Substitutions in an antibody Fv against the thioesterase YbgC

The starting design is an antibody Fv, made of heavy-chain and light-chain variable domains, with no reliably predicted way of sitting on its target, the acyl-CoA thioesterase YbgC from a BD1-7 clade bacterium. All structures and outcomes here are computed, by predicting each complex and assessing its interface, and none is measured.

Target sequence: MVSTPNKTQPLAEFFWRVRAYIEDTDAGGIVYHGNYLNYMERARTESLRALGFDKTYVTGAEILLVVHSLAIDYKQPAVLDDELLVEAHVMGLKRTSITFRQNILRGTELLTEATVKIACINKNTMRPVAMPDELSAALRRWIDVGELAGVAM

Starting design: VH: EVQLVESGGGLVQPGGSLRLSCAASGFEFKFSRMHWVRQAPGKGLEWVASINIKYDVTSYADSVKGRFTISADTSKNTAYLQMNSLRAEDTAVYYCARDSGFYDDGIIYYHALGYWGQGTLVTVSS VL: DIQMTQSPSSLSASVGDRVTITCRASQSISDYLAWYQQKPGKAPKLLIYSASKLQSGVPSRFSGSRSGTDFTLTISSLQPEDFATYYCQQSLSSLLRTFGQGTKVEIK

In silico complex, binder last:
């Protein structure tokens, strides 16, 4: 934990592009509100993959990364065939959790705003546990220098 | 030490074009979000454009959309504002600014313009 | 679009006065609000980020607070160097920014 506030640093940001397909929509081609959560989950998953941590790693480390809490505000609907930009920006990092800021944009238009807290839990006990050292170090590096290993968009 | 230096301002006729530059140093330019903010004489601040450099994600105020283009050249650590079809109401001092994360107690506070250049004057007049 | 309505447009105050400036957002922006000070002929200077966090090097007489969509900048005891124009700015999304119209603080 940094004890000297007010230092500025590179942004720990990640963007993921998603197209809204007919399977994502209700009658009239409007994206179901629940599918925005799926888009956000994909963006978080791909951000961790870019850090080197896919589902194989999570399984082997005997942890689960689960949504602890979510606050979402729907501003405007996405519609069939929209190309969406889904943000996954690290807002906070604690020993057992990661907080993401996850806006969804169409072009420059803000459609959805969200904050998502992800908890690290032991998959056998279902209790909070510290993130593995390797994952914690990678997230810290992302926060400190803005780098995601080898990611191309 | 973070430094931002604008250049390229001047006098231009309506309908003309001008390119502003913002030379940046002292931070990881390629992982930054840069903004242009303008201020007409005697008026308040108006945000103009933003770019997330790594992802080349841009945004524009409605007043300039279609006429202005923000870009960045990571090999020169320089952001640009290409201004086309200039109008009298585009007359302003143009600042470049850097958006940063502010780390405090395990939390990153995003989206404040912590660093500003000194500005460059653009005058659009016959 | 998110609109930022700042009040008052101007005020006159004496050294030592408590000064309060208000900014209202047209919708929820959480704590994504910053305050800037600008003196004539100079670039803006960041005072407060995230509604209430004081930027490094800014005197502790400056403070910020939030109540819902209402944001307040307070100068507890105005100093001669505080005569300036103050702007609020929302940053809810990663790229879009909106400034309030500004509040000019003048010497009485």
């Amino acid at each position: 934990m940094v004890s000297t506030p007010n230092k500025t640093q590179p942004l720990a940001e990640f963007f993921w592009r998603v197209r809204a397909y007919i399977e994502d929509t209700d009658a009239g081609g409007i994206v179901y509100h629940g599918n925005y959560l799926n888009y956000m989950e994909r963006a978080r998953t791909e951000s961790l993959r870019a850090l080197g941590f896919d589902k194989t790693y999570v399984t082997g480390a005997e942890i689960l990364l689960v949504v602890h809490s979510l606050a979402i505000d729907y501003k405007q609907p996405a519609v069939l065939d929209d190309e969406l930009l889904v943000e996954a920006h690290v807002m906070g990092l604690k020993r057992t959790s990661i907080t993401f800021r996850q806006n969804i944009l169409r072009g420059t238009e803000l459609l959805t705003e969200a904050t998502v807290k992800i908890a690290c839990i032991n998959k056998n006990t279902m209790r909070p546990v510290a993130m593995p050292d390797e994952l914690s170090a990678a997230l810290r590096r992302w926060i400190d220098v803005g780098e995601l290993a080898g990611v191309a968009m | 030490e973070v430094q931002l230096v604008e250049s390229g301002g001047g006098l231009v006729q309506p309908g003309g074009s001008l390119r502003l530059s913002c030379a940046a140093s002292g931070f990881e330019f390629k992982f930054s979000r840069m903004h242009w903010v303008r201020q007409a004489p005697g008026k308040g601040l108006e945000w103009v454009a933003s770019i997330n450099i790594k992802y080349d994600v841009t945004s524009y105020a409605d007043s300039v959309k279609g006429r202005f283009t923000i870009s960045a050249d990571t090999s020169k650590n320089t952001a640009y504002l290409q201004m086309n079809s200039l109008r009298a109401e585009d007359t302003a001092v143009y600042y470049c600014a850097r958006d940063s994360g502010f780390y405090d107690d395990g939390i990153i506070y995003y989206h404040a313009l912590g660093y500003w250049g000194q500005g460059t004057l653009v005058t659009v007049s016959s | 679009d998110i609109q930022m309505t700042q009040s008052p447009s101007s005020l006159s105050a004496s050294v030592g006065d408590r000064v309060t400036i208000t900014c209202r957002a047209s919708q929820s922006i959480s704590d994504y609000l910053a305050w800037y000070q600008q003196k004539p002929g100079k670039a803006p200077k960041l005072l407060i980020y995230s509604a209430s966090k004081l930027q490094s090097g800014v005197p502790s007489r400056f403070s910020g607070s939030r109540s819902g969509t209402d944001f307040t900048l307070t100068i507890s005891s105005l100093q001669p160097e505080d005569f300036a124009t103050y702007y609020c700015q929302q940053s809810l999304s990663s790229l879009l920014r909106t400034f309030g119209q500004g509040t000019k603080v003048e010497i009485k």

Each mutant is compared with the parent, meaning the best design so far. Residues are numbered sequentially along each chain, not by an antibody scheme.

1. What does heavy-chain Y103R do? It puts a positive charge in place of a CDR-H3 tyrosine, whose contacts are unknown in the unplaced starting design. Result: A predicted loss. The mutant has no dependable pose either, so contacts cannot explain the difference.

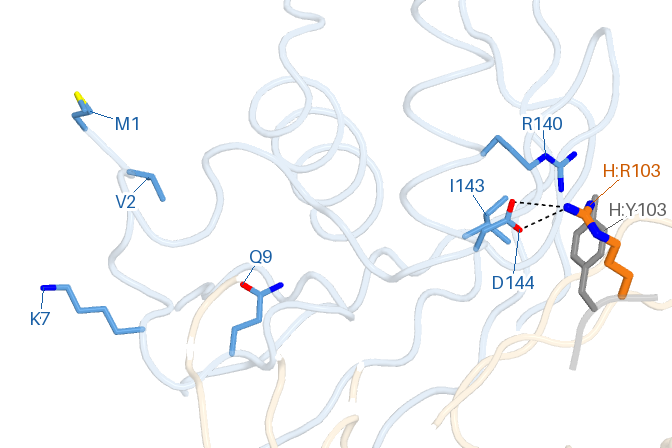
Heavy-chain Y103R, with the old side chain gray, the new one orange, and target residues including K7, Q9, R140 and I143 blue. Dashes in these pictures mark polar contacts in a single prediction; the discussion ignores those that don't recur across predictions.

2. Heavy-chain Y55, in CDR-H2, likewise has no assignable contacts. How does Y55V, which trades its ring for a small branched side chain, fare? Result: The prediction is a loss, and the starting design remains the parent. Placement is still uncertain, leaving no structural explanation.

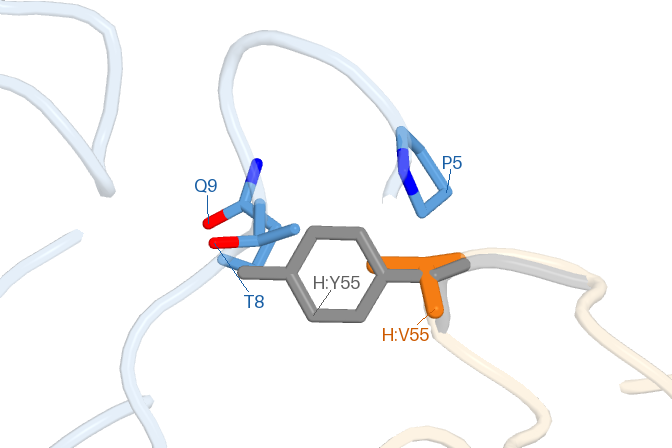
Heavy-chain Y55V with target P5, T8 and Q9, the old binder laid onto the new pose.

3. What happens with heavy-chain Y55F, which keeps the ring of that same tyrosine and removes its hydroxyl? Result: A large predicted gain, and this mutant becomes the parent. The Fv now takes a defined pose, with heavy-chain F55 nestled against target F14, F15 and L148. This hydrophobic patch probably favors a fully nonpolar ring: tyrosine brings a hydroxyl that is costly to bury, while valine may be too small to cover it.

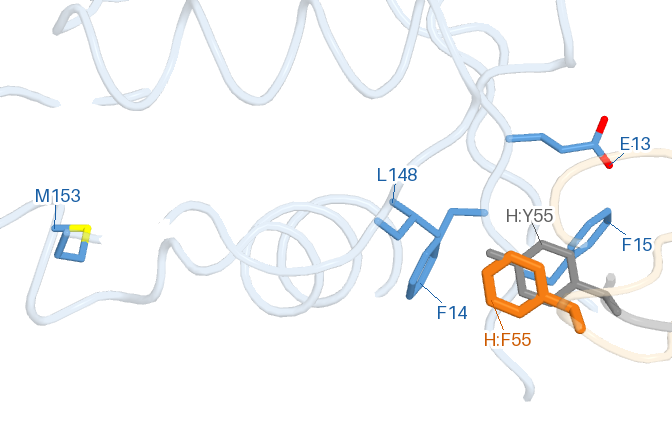
Heavy-chain Y55F with target E13, F14, F15, L148 and M153.

4. In the new parent, light-chain framework residue Y49 lies against target N6 and hydrogen-bonds to it. What comes of removing this hydroxyl with Y49F? Result: A large loss is predicted, and the Fv can no longer be placed reliably. Phenylalanine cannot make the hydrogen bond, which suggests that this hydroxyl is useful because it has a polar partner.

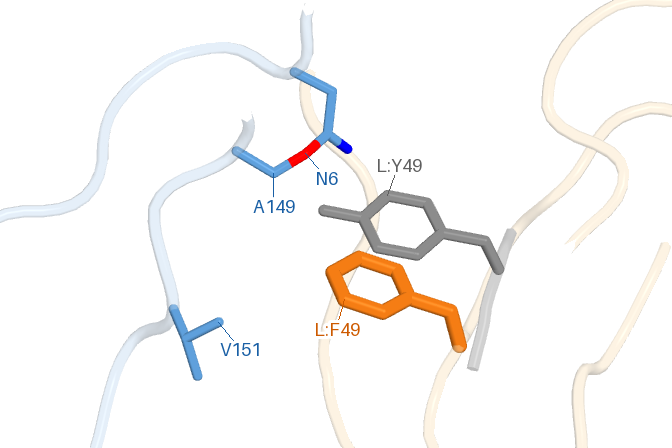
Light-chain Y49F with target N6, A149 and V151.

5. How does light-chain Y49Q fare, offering target N6 an amide in place of the tyrosine's ring and hydroxyl? Result: It brings a large predicted loss, with no settled pose. Since neither a bare ring nor a flexible polar group serves, the position seems to need tyrosine's combination of shape and hydrogen bonding.

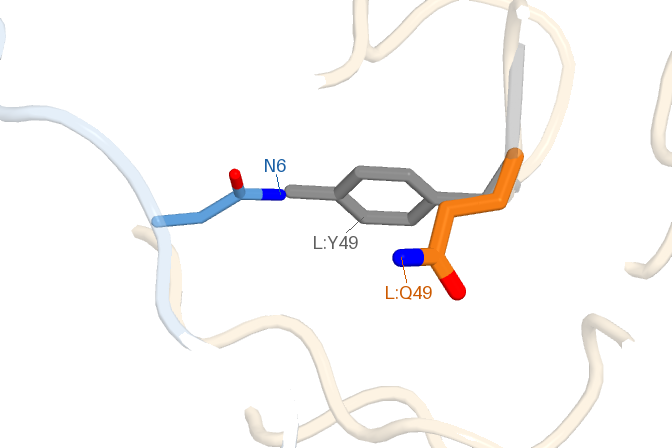
Light-chain Y49Q with target N6, the mutant laid onto the parent's pose.

6. Heavy-chain E28, in CDR-H1, only grazes target V145. What is the effect of E28Y, which exchanges an acid for an aromatic ring? Result: The prediction is essentially unchanged, and the substitution is not kept. The tyrosine does rest against target V145, but this contact apparently adds little.

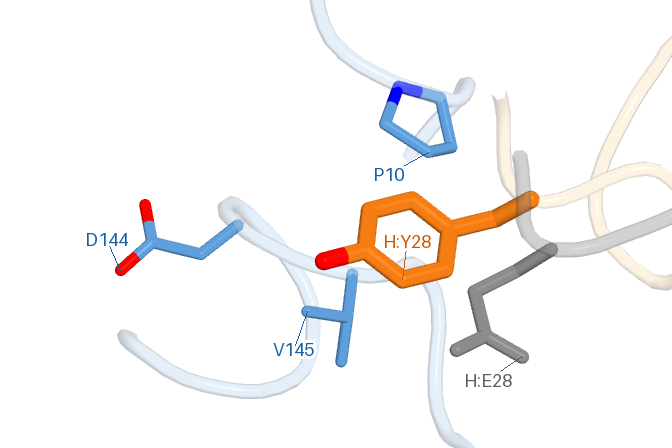
Heavy-chain E28Y with target P10, D144 and V145.

7. Light-chain S94, in CDR-L3, hydrogen-bonds to target E87. What follows from S94L? Result: A large predicted loss follows, and the pose becomes uncertain. Leucine has no hydroxyl to offer the carboxylate, and its nonpolar bulk probably suits that charged neighbor poorly.

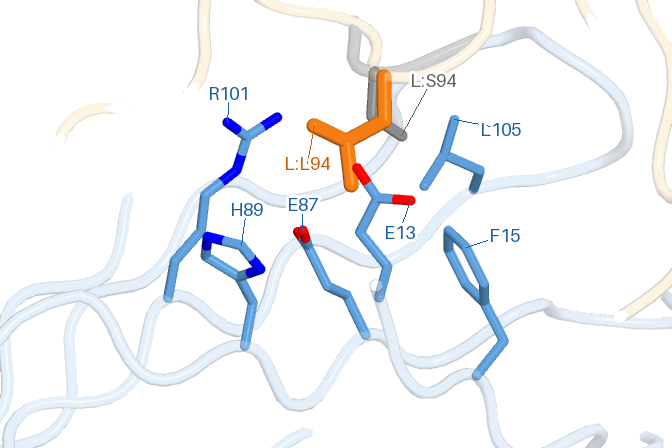
Light-chain S94L with target residues including E87, H89, R101 and L105.

8. Heavy-chain I107, in CDR-H3, makes glancing contact with target M91. What does moving its side-chain branch, through I107L, do? Result: The mutant shows a large predicted loss. The leucine meets target G92, but the pose shifts, parting heavy-chain Y110 from target L11 and light-chain L95 from target T108. Isoleucine's shape may hold the loop in a way that supports those other contacts.

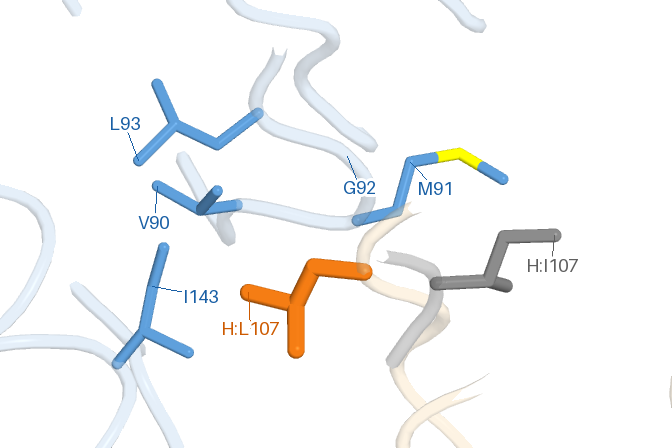
Heavy-chain I107L with target V90, M91, G92, L93 and I143.

9. In the current parent, heavy-chain Y103 lies against target Q9 and I143, and its backbone hydrogen-bonds to that of target K7. How does Y103R fare in this setting? Result: A large predicted loss, leaving no trustworthy pose. Arginine could in principle keep the backbone bond, so the likelier cause is the missing ring or the added charge. Either would also fit the loss in the first mutant.

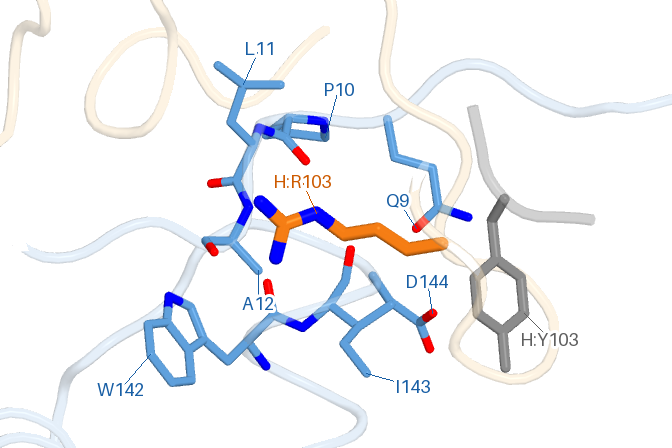
Heavy-chain Y103R laid onto the parent's pose, with target residues including Q9, P10, W142 and I143.

10. Heavy-chain F31, in CDR-H1, rests on target G146 and E147. What happens when F31R brings a positive charge near that glutamate? Result: A loss is predicted. The arginine keeps both contacts and hydrogen-bonds to the backbone of target V145, while light-chain S28 gains a backbone hydrogen bond with target K75. No salt bridge to target E147 appears, and the new bonds may not repay the cost of replacing a flat ring with a flexible, charged chain.

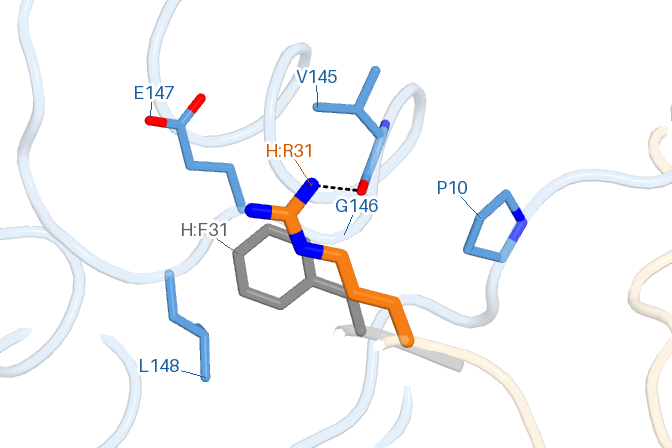
Heavy-chain F31R with target P10, V145, G146, E147 and L148.

11. What does heavy-chain E28T do, placing a short, branched side chain where the glutamate brushes target V145? Result: It gives a large predicted loss, and the Fv has no clear placement. So faint a contact does not explain this. Because tyrosine is tolerated, the charge seems dispensable, and threonine's branching near the backbone may instead disturb CDR-H1.

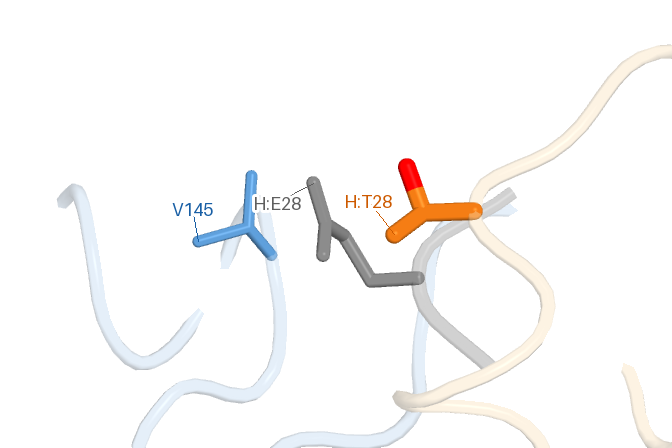
Heavy-chain E28T with target V145.

12. Heavy-chain R98, at the base of CDR-H3, lightly touches target T8, Q9 and P10. How does the shorter, neutral side chain of R98N compare? Result: There is no appreciable predicted change, and the parent stays. The asparagine skims only target T8. Elsewhere, light-chain S56 gains contact with target N6 while light-chain L95 loses target T108, changes that may offset each other.

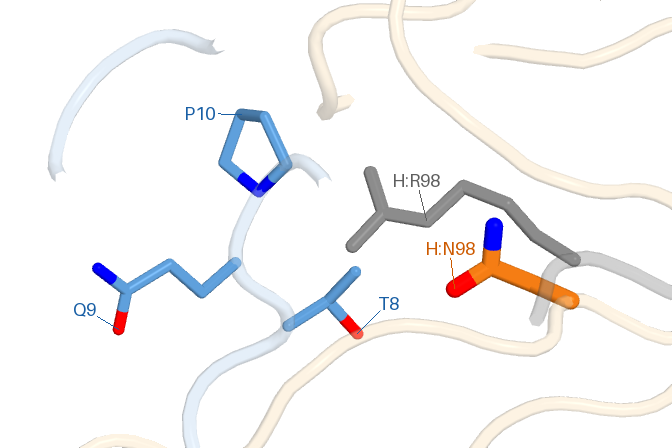
Heavy-chain R98N with target T8, Q9 and P10.

13. Light-chain S30, in CDR-L1, has no consistent contact with the target. What is the effect of S30N? Result: A predicted gain, making this mutant the parent. The asparagine hydrogen-bonds to target E113. Its amide extends farther than serine's hydroxyl, probably just enough to reach the carboxylate.

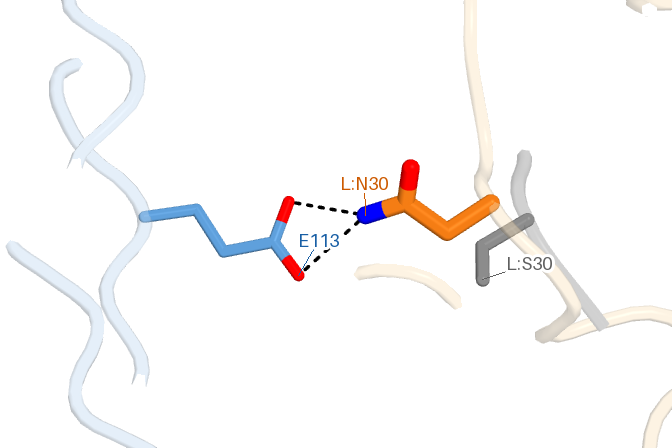
Light-chain S30N with target E113.

14. Heavy-chain G101, in CDR-H3, has marginal contact with target Q9 and P10. What comes of adding a long, charged side chain with G101K? Result: The outcome is a predicted loss. The lysine lies along target Q9 and hydrogen-bonds to the backbones of target P10 and I143, and heavy-chain F31 gains a backbone-to-backbone bond with target L11. These additions do not explain the loss; perhaps the loop needs glycine's flexibility, or the charge is costly to bury.

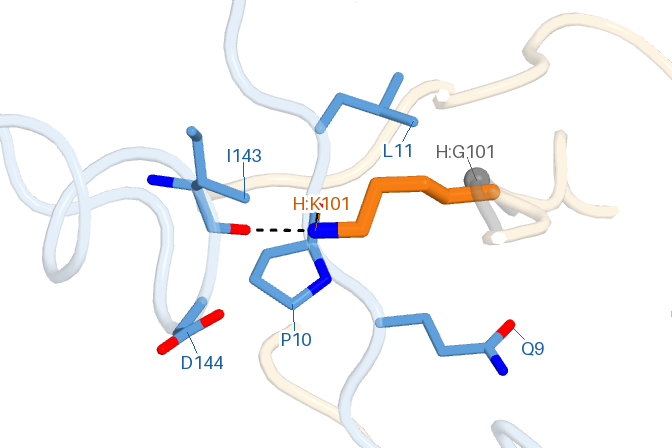
Heavy-chain G101K with target Q9, P10, L11, I143 and D144.

The best design overall is Y55F/S30N, with the first substitution in the heavy chain and the second in the light chain. It shows a large predicted gain over the starting design, and its interface is modelled with moderate confidence.

Final design: VH: EVQLVESGGGLVQPGGSLRLSCAASGFEFKFSRMHWVRQAPGKGLEWVASINIKFDVTSYADSVKGRFTISADTSKNTAYLQMNSLRAEDTAVYYCARDSGFYDDGIIYYHALGYWGQGTLVTVSS VL: DIQMTQSPSSLSASVGDRVTITCRASQSINDYLAWYQQKPGKAPKLLIYSASKLQSGVPSRFSGSRSGTDFTLTISSLQPEDFATYYCQQSLSSLLRTFGQGTKVEIK

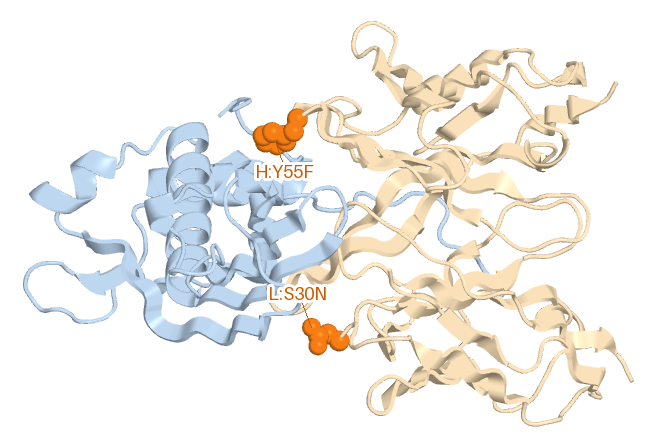
The whole final complex, with the target pale blue, the binder pale orange, and the side chains from heavy-chain Y55F and light-chain S30N as orange spheres.

Against this target, the predictions favor a nonpolar aromatic ring at heavy-chain position 55, facing target F14, F15 and L148. Heavy-chain N52, K54 and V57 share that patch, and heavy-chain R33 forms a salt bridge with neighboring target E13. Heavy-chain I108 and Y110 cover the target strand from H89 to M91 and bond to its backbone, while light-chain Y32 engages target R101 and the CDR-L3 leucines meet target L105, T108 and L110. Of these positions, only 55 is tested by substitution.

On the light chain, the predictions favor hydrogen-bonding side chains of suitable shape: N30 for target E113, S94 for target E87, and tyrosine at 49, although its contact with target N6 is not prominent in the final model. On the heavy chain, they favor keeping the rings of F31 and Y103, along with G101 and I107.

The changes to avoid, by these predictions, are arginine at heavy-chain 31 or 103, lysine at 101, leucine at 107, threonine at 28 and valine at 55, as well as removal of the hydroxyls at light-chain 49 and 94. Extra contacts alone do not ensure a predicted gain, and a residue that scarcely meets the target can still matter to the whole pose.